# A nanobody against an SseB N-terminal domain, mutation by mutation

The surface this nanobody covers is a patch of strands and loops, edged by helix, on an SseB protein N-terminal domain-containing protein. It presents a mix of hydrophobic side chains, polar groups and exposed backbone. All structures and outcomes here are computed predictions, not experimental measurements.

Target sequence: MAAKKAKSAKSAKKKPAPEDFRSEALAQALEKQDVAAVALALRHGTTVVPLVKPGARDNPLDSGEVWTYRDPNSGDLALLLFSDARNKPDNLPPGVGIYTADWLRAFLGTHPITTVFLDIAGPHPMQASPEEILKALEA

Starting nanobody: QLQLVESGGGLVQAGGSLRLSCTASGSTFRMGWFRQGPGKEREFVAHILVILGTTYYADSVKGRFTISRDNAKNTLYLQMNSLKSEDTAVYYCAAYERTSLPPKLVWGKGTRVTVSS

This is the structural model for those sequences.
Amino acid sequence: MAAKKAKSAKSAKKKPAPEDFRSEALAQALEKQDVAAVALALRHGTTVVPLVKPGARDNPLDSGEVWTYRDPNSGDLALLLFSDARNKPDNLPPGVGIYTADWLRAFLGTHPITTVFLDIAGPHPMQASPEEILKALEA
Amino acid sequence: QLQLVESGGGLVQAGGSLRLSCTASGSTFRMGWFRQGPGKEREFVAHILVILGTTYYADSVKGRFTISRDNAKNTLYLQMNSLKSEDTAVYYCAAYERTSLPPKLVWGKGTRVTVSS
């Protein structure tokens, strides 16, 4: 039952390549809209992260290429995280990475992110401040 | 508290067009339209991501309806073309409130659309 779970019922309509990436614990926590469960999933599991360039498949460790949204008026930066690559909006670059709490803590500590969205286009979206995310990662 | 006010509903002949509007009183990250026809459950029509402009449509309205947003007016639109009798429904604006954790999905009171044959 292992290698093919990414092709579960939700993924049956999409091609398998990078869109098959899924963070199951986070997906289940978001379905419940349970803030404590989301915190636990972020701390112990993975998140799907959008990348700037598809070329990341040649260099999957090019961590400097994480895609962020910059508001054209304010200049504010948002980080978009996903529980499933299929929840990534189609107008973003196709590349994704799978990252852990250590990356997320470091990224928020070194980038002036003002808002974090979880599954912004998915069925169970959530948003949080970077401070709320960092606090969730501590416990 | 986020409030949503719809307008633009009315009576229109099949094949005709209508444009619905929804003005939001506060900040949101995602707005959309749902509808409830006579004797039916409320169903998704379309939504738009505020920060990206990405749009999503139910299969039953693709190619006929266009969702859009005027950011300066904080107003969501639904352009409905090639209307059919099965489009007759109360149309509800919905938006996710940005200030809540978890975010609250807020609903307007609805605007009625009647498509006559």

Residues are numbered sequentially along each chain, not by an antibody scheme. Each trial makes one mutation in the template, the best design so far.

## Trial 1: R30L

Is R30L harmful or helpful? Very harmful, the prediction suggests. Binder Arg30 hydrogen-bonds to the backbone of target Ile120, Ala121 and Gly122 and rests against Pro125. With leucine, no reliable binding arrangement emerges, probably because its side chain cannot donate hydrogen bonds to this loop. Arg30 stays.

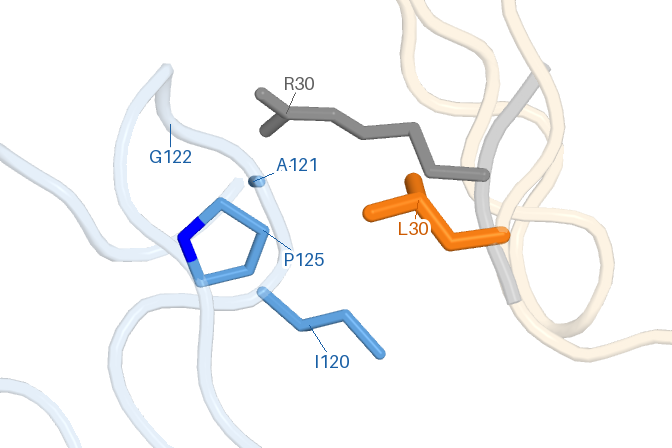
R30L beside target Ile120, Ala121, Gly122 and Pro125, with the old side chain gray, the new one orange and target residues blue. In every panel, a dashed line is a polar contact in that particular model; the text goes by what most predictions agree on, which may be fewer bonds.

## Trial 2: Y56N

Does Y56N improve complementarity at the interface? No, predicted binding worsens sharply. Binder Tyr56 lies against target Ala121, whereas the asparagine variant cannot be placed with confidence. A short polar amide may be unable to cover that nonpolar spot. The template is unchanged.

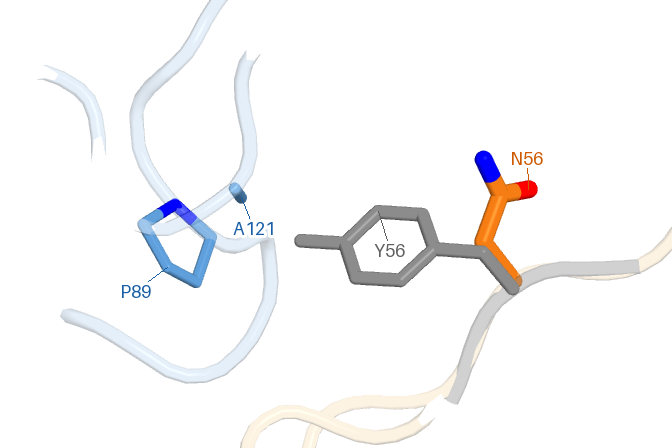
Y56N, laid onto the template's pose, near target Pro89 and Ala121.

## Trial 3: R98Y

How does R98Y compare with the template in predicted affinity? It falls far short. Binder Arg98 hydrogen-bonds to target Thr115 and Gln127, and tyrosine leaves the modelled complex uncertain. A rigid, neutral ring may be a poor substitute for a flexible, charged chain. Arg98 stays.

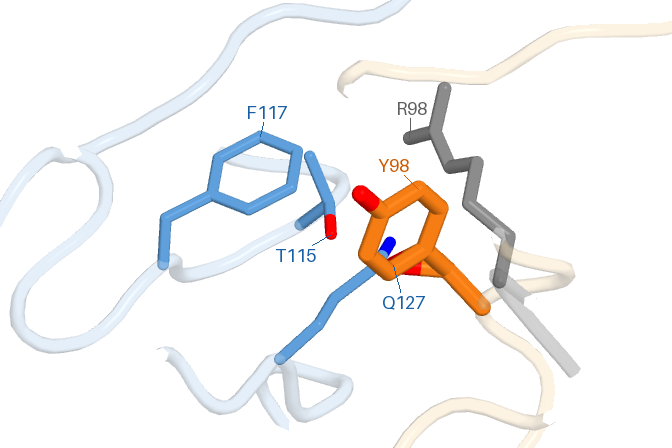
R98Y with target Thr115, Phe117 and Gln127.

## Trial 4: R98K

Is R98K harmful or helpful to the complex? Neither; it is predicted to be roughly neutral. Lysine gives up arginine's hydrogen bonds and only grazes target Gln127. Those bonds therefore seem dispensable, and the positive charge or flexibility that both residues share may matter more. The template keeps arginine.

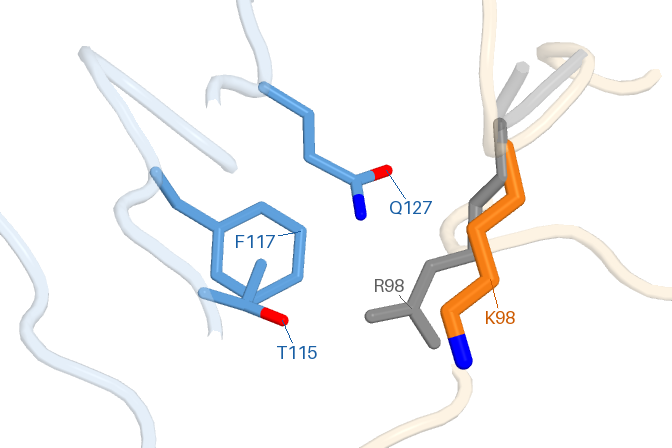
R98K with target Thr115, Phe117 and Gln127.

## Trial 5: F29T

Does F29T hurt or help? It hurts predicted binding badly. Binder Phe29 sits against target Phe117, Ile120, Pro125 and Gln127, while the threonine variant finds no convincing fit. This largely hydrophobic patch probably needs more nonpolar surface than threonine offers. Phe29 remains.

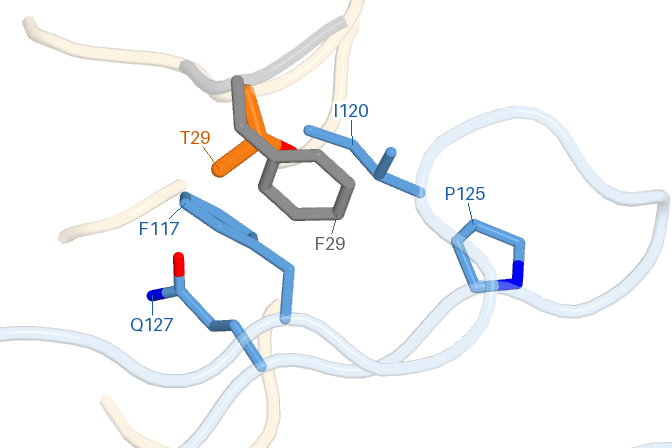
F29T, laid onto the template's pose, among target Phe117, Ile120, Pro125 and Gln127.

## Trial 6: P103S

Does P103S improve the fit to the target? Yes, predicted binding improves greatly. Binder Pro103 leans on target Met126. Serine keeps that contact and adds hydrogen bonds, through its backbone to target Gln33 and through its side chain to the backbone of Gln127, although binder Arg98 stops packing against Gln127. Proline has neither a backbone NH nor a hydroxyl, which plausibly explains the gain. P103S joins the template.

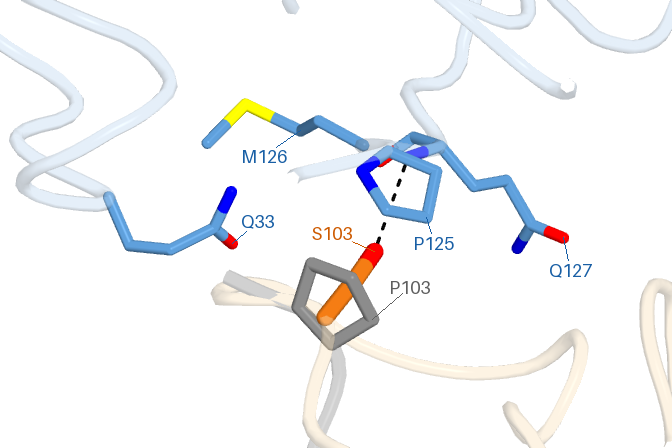
P103S with target Gln33, Pro125, Met126 and Gln127.

## Trial 7: L101G

How does L101G measure up in computed affinity? It outperforms the template. Binder Leu101 touches target Met126, Ala128 and Glu132; glycine instead makes a backbone-to-backbone hydrogen bond with Gln127. Among other shifts, binder Pro102 gains contact with target Val35, while binder Ser103 loses its bond to Gln127. The backbone pairing may be worth more than leucine's packing. L101G is carried forward.

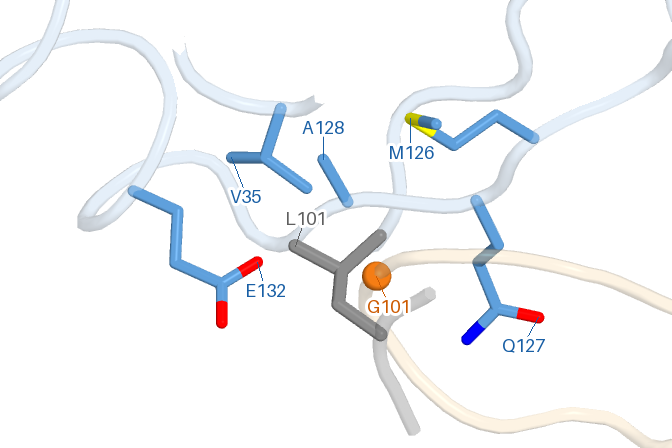
L101G with target Val35, Met126, Gln127, Ala128 and Glu132.

## Trial 8: T99A

Is T99A harmful or helpful to the complex? Neither; predicted binding is about the same. Binder Thr99 only brushes target Gln127. Alanine hydrogen-bonds to it through the binder backbone, and binder Ser100 gains a bond to the backbone of target Ser129. The contacts do not explain why these additions bring no clear benefit. Thr99 stays.

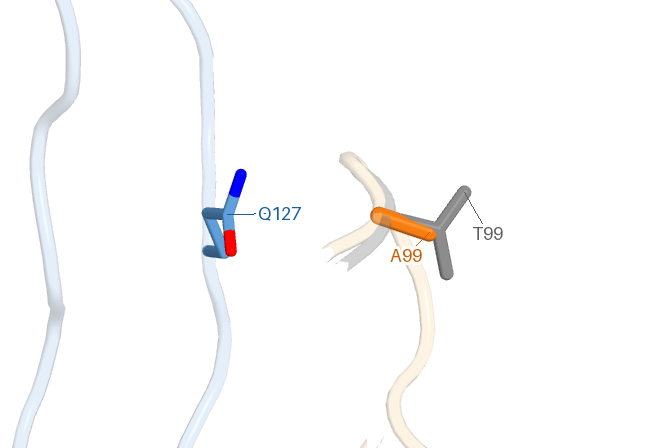
T99A beside target Gln127.

## Trial 9: R98Y on the updated template

Is R98Y harmful or helpful alongside Gly101 and Ser103? Very harmful again, by prediction. Binder Arg98 here hydrogen-bonds to target Thr115, whereas tyrosine lies against Phe117 and Gln127. Since lysine is tolerated without that bond in the starting design, lost charge or ring bulk is the likelier cause. The mutation is dropped.

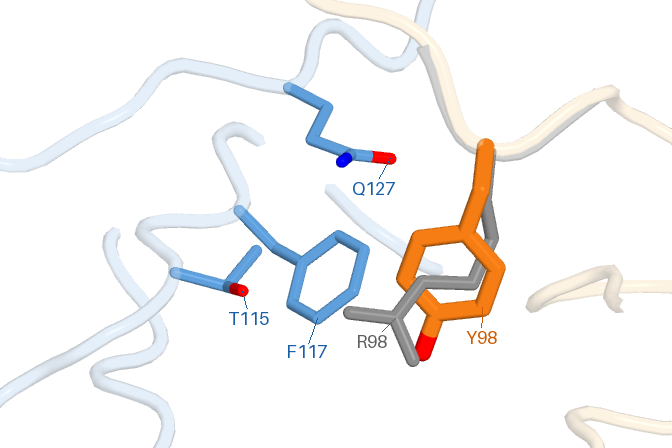
R98Y in the updated template, with target Thr115, Phe117 and Gln127.

## Trial 10: S100G

Does S100G improve complementarity? No, modelled binding worsens. Binder Ser100 hydrogen-bonds to Glu132 on a target helix. Glycine makes only glancing contact with target Gln127 and Glu132, though binder Phe29 gains contact with Gln127. Losing the hydroxyl that partners the carboxylate is the likely cost. Ser100 remains.

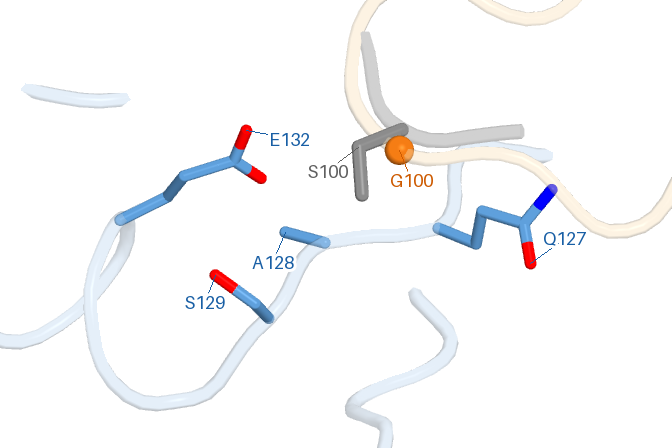
S100G with target Gln127, Ala128, Ser129 and Glu132.

## Trial 11: G101W

How does G101W compare with the template in expected affinity? It comes out ahead. Tryptophan keeps glycine's backbone hydrogen bond to target Gln127 and settles among Val35, Val38, Leu118, Met126, Ala128, Glu132, Ile133 and Ala136. Its broad ring appears to fill a mostly hydrophobic hollow between helices and strands. Leucine offers some packing and glycine the backbone pairing; tryptophan may surpass them by supplying both. G101W enters the template.

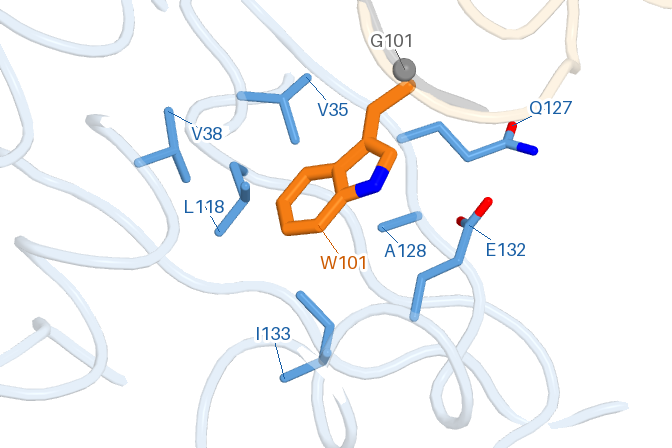
G101W among target Val35, Val38, Leu118, Gln127, Ala128, Glu132 and Ile133.

## Trial 12: L52G

Does L52G harm or help the complex? It is predicted to harm it. Binder Leu52 nestles against target Tyr69, Pro89 and Leu92. Glycine trades this for a backbone hydrogen bond to Tyr69, while binder Ile51 loses its own bond to Tyr69 and binder Leu49 parts from Pro89. Leucine probably both covers the patch and steadies its neighbours. Leu52 stays.

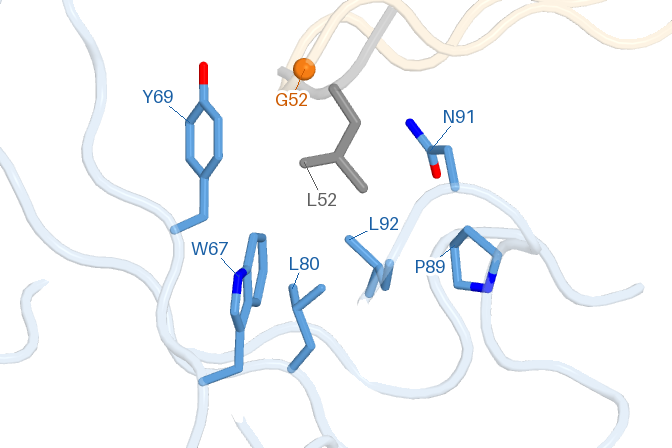
L52G with target Trp67, Tyr69, Leu80, Pro89, Asn91 and Leu92.

## Trial 13: T99Y

Is T99Y harmful or helpful? Severely harmful, according to the prediction. Binder Thr99 now has a backbone hydrogen bond to target Gln127, and tyrosine keeps it. However, binder Ser100 loses its bond to target Glu132, and binder Trp101 loses contact with target Val38 and Ile133. As alanine is tolerated, the ring's bulk may be displacing the loop. Thr99 remains.

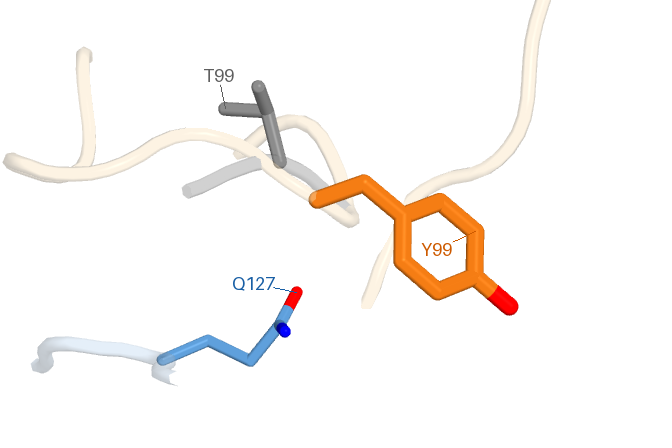
T99Y beside target Gln127.

## Trial 14: R30M

Does R30M make the interface more complementary? No, predicted binding weakens. Binder Arg30 bonds to the backbone of target Ile120 and Gly122, but methionine makes no lasting contact. Binder Leu49 and Tyr56 also lose touch with target Pro89 and Ala121, respectively. Together with R30L, this suggests that a nonpolar chain cannot replace arginine's hydrogen-bond donors. Arg30 stays.

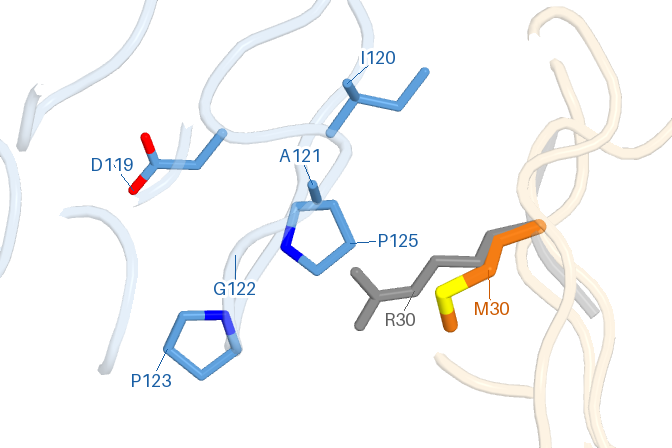
R30M beside the target loop residues Asp119 to Pro123 and Pro125.

## Trial 15: Y96T

How does Y96T compare with the template in predicted affinity? It falls far behind. Binder Tyr96 rests on target Pro125, which threonine scarcely reaches. Aromatic rings often stack well against proline, so losing that surface probably accounts for the drop. The template keeps Tyr96.

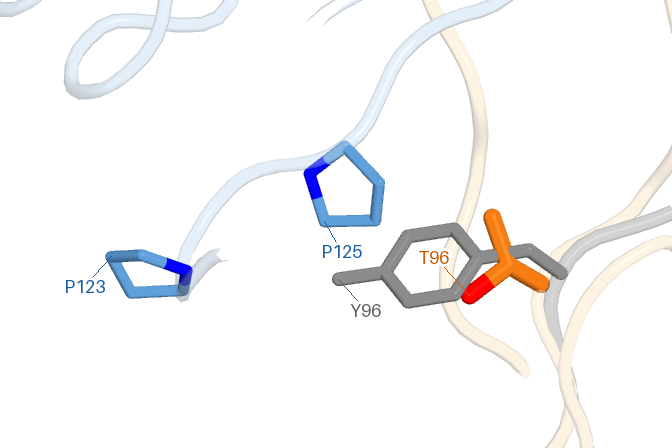
Y96T with target Pro123 and Pro125.

## The final design

The best design overall carries P103S and L101W, the latter reached by way of glycine. It is predicted to bind far better than the start, and its interface is modelled with confidence.

Final sequence: QLQLVESGGGLVQAGGSLRLSCTASGSTFRMGWFRQGPGKEREFVAHILVILGTTYYADSVKGRFTISRDNAKNTLYLQMNSLKSEDTAVYYCAAYERTSWPSKLVWGKGTRVTVSS

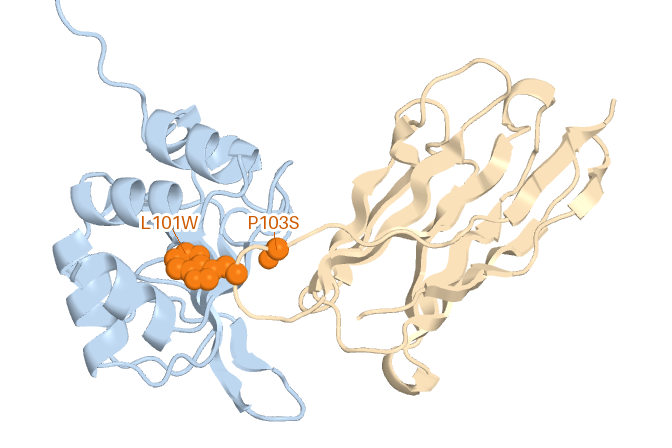
The final complex, with the target pale blue, the binder pale orange and the changed side chains, Trp101 and Ser103, as orange spheres.

## What this target wants from a binder

The predictions favor a binder loop that hydrogen-bonds along the target strand at Gln127. Within that loop they prefer a large aromatic at 101 for the hydrophobic hollow, serine over proline at 103, and a hydroxyl at 100 for target Glu132. Binder position 98 accepts arginine or lysine, and 99 accepts small residues such as threonine or alanine.

Elsewhere, they favor aromatics at binder positions 29, 56 and 96 to cover target Phe117, Ala121 and Pro125, leucine at 52 against target Tyr69, and arginine at 30 for the exposed loop backbone. They argue against shrinking those packing residues, making position 30 nonpolar, or placing tyrosine at 98 or 99.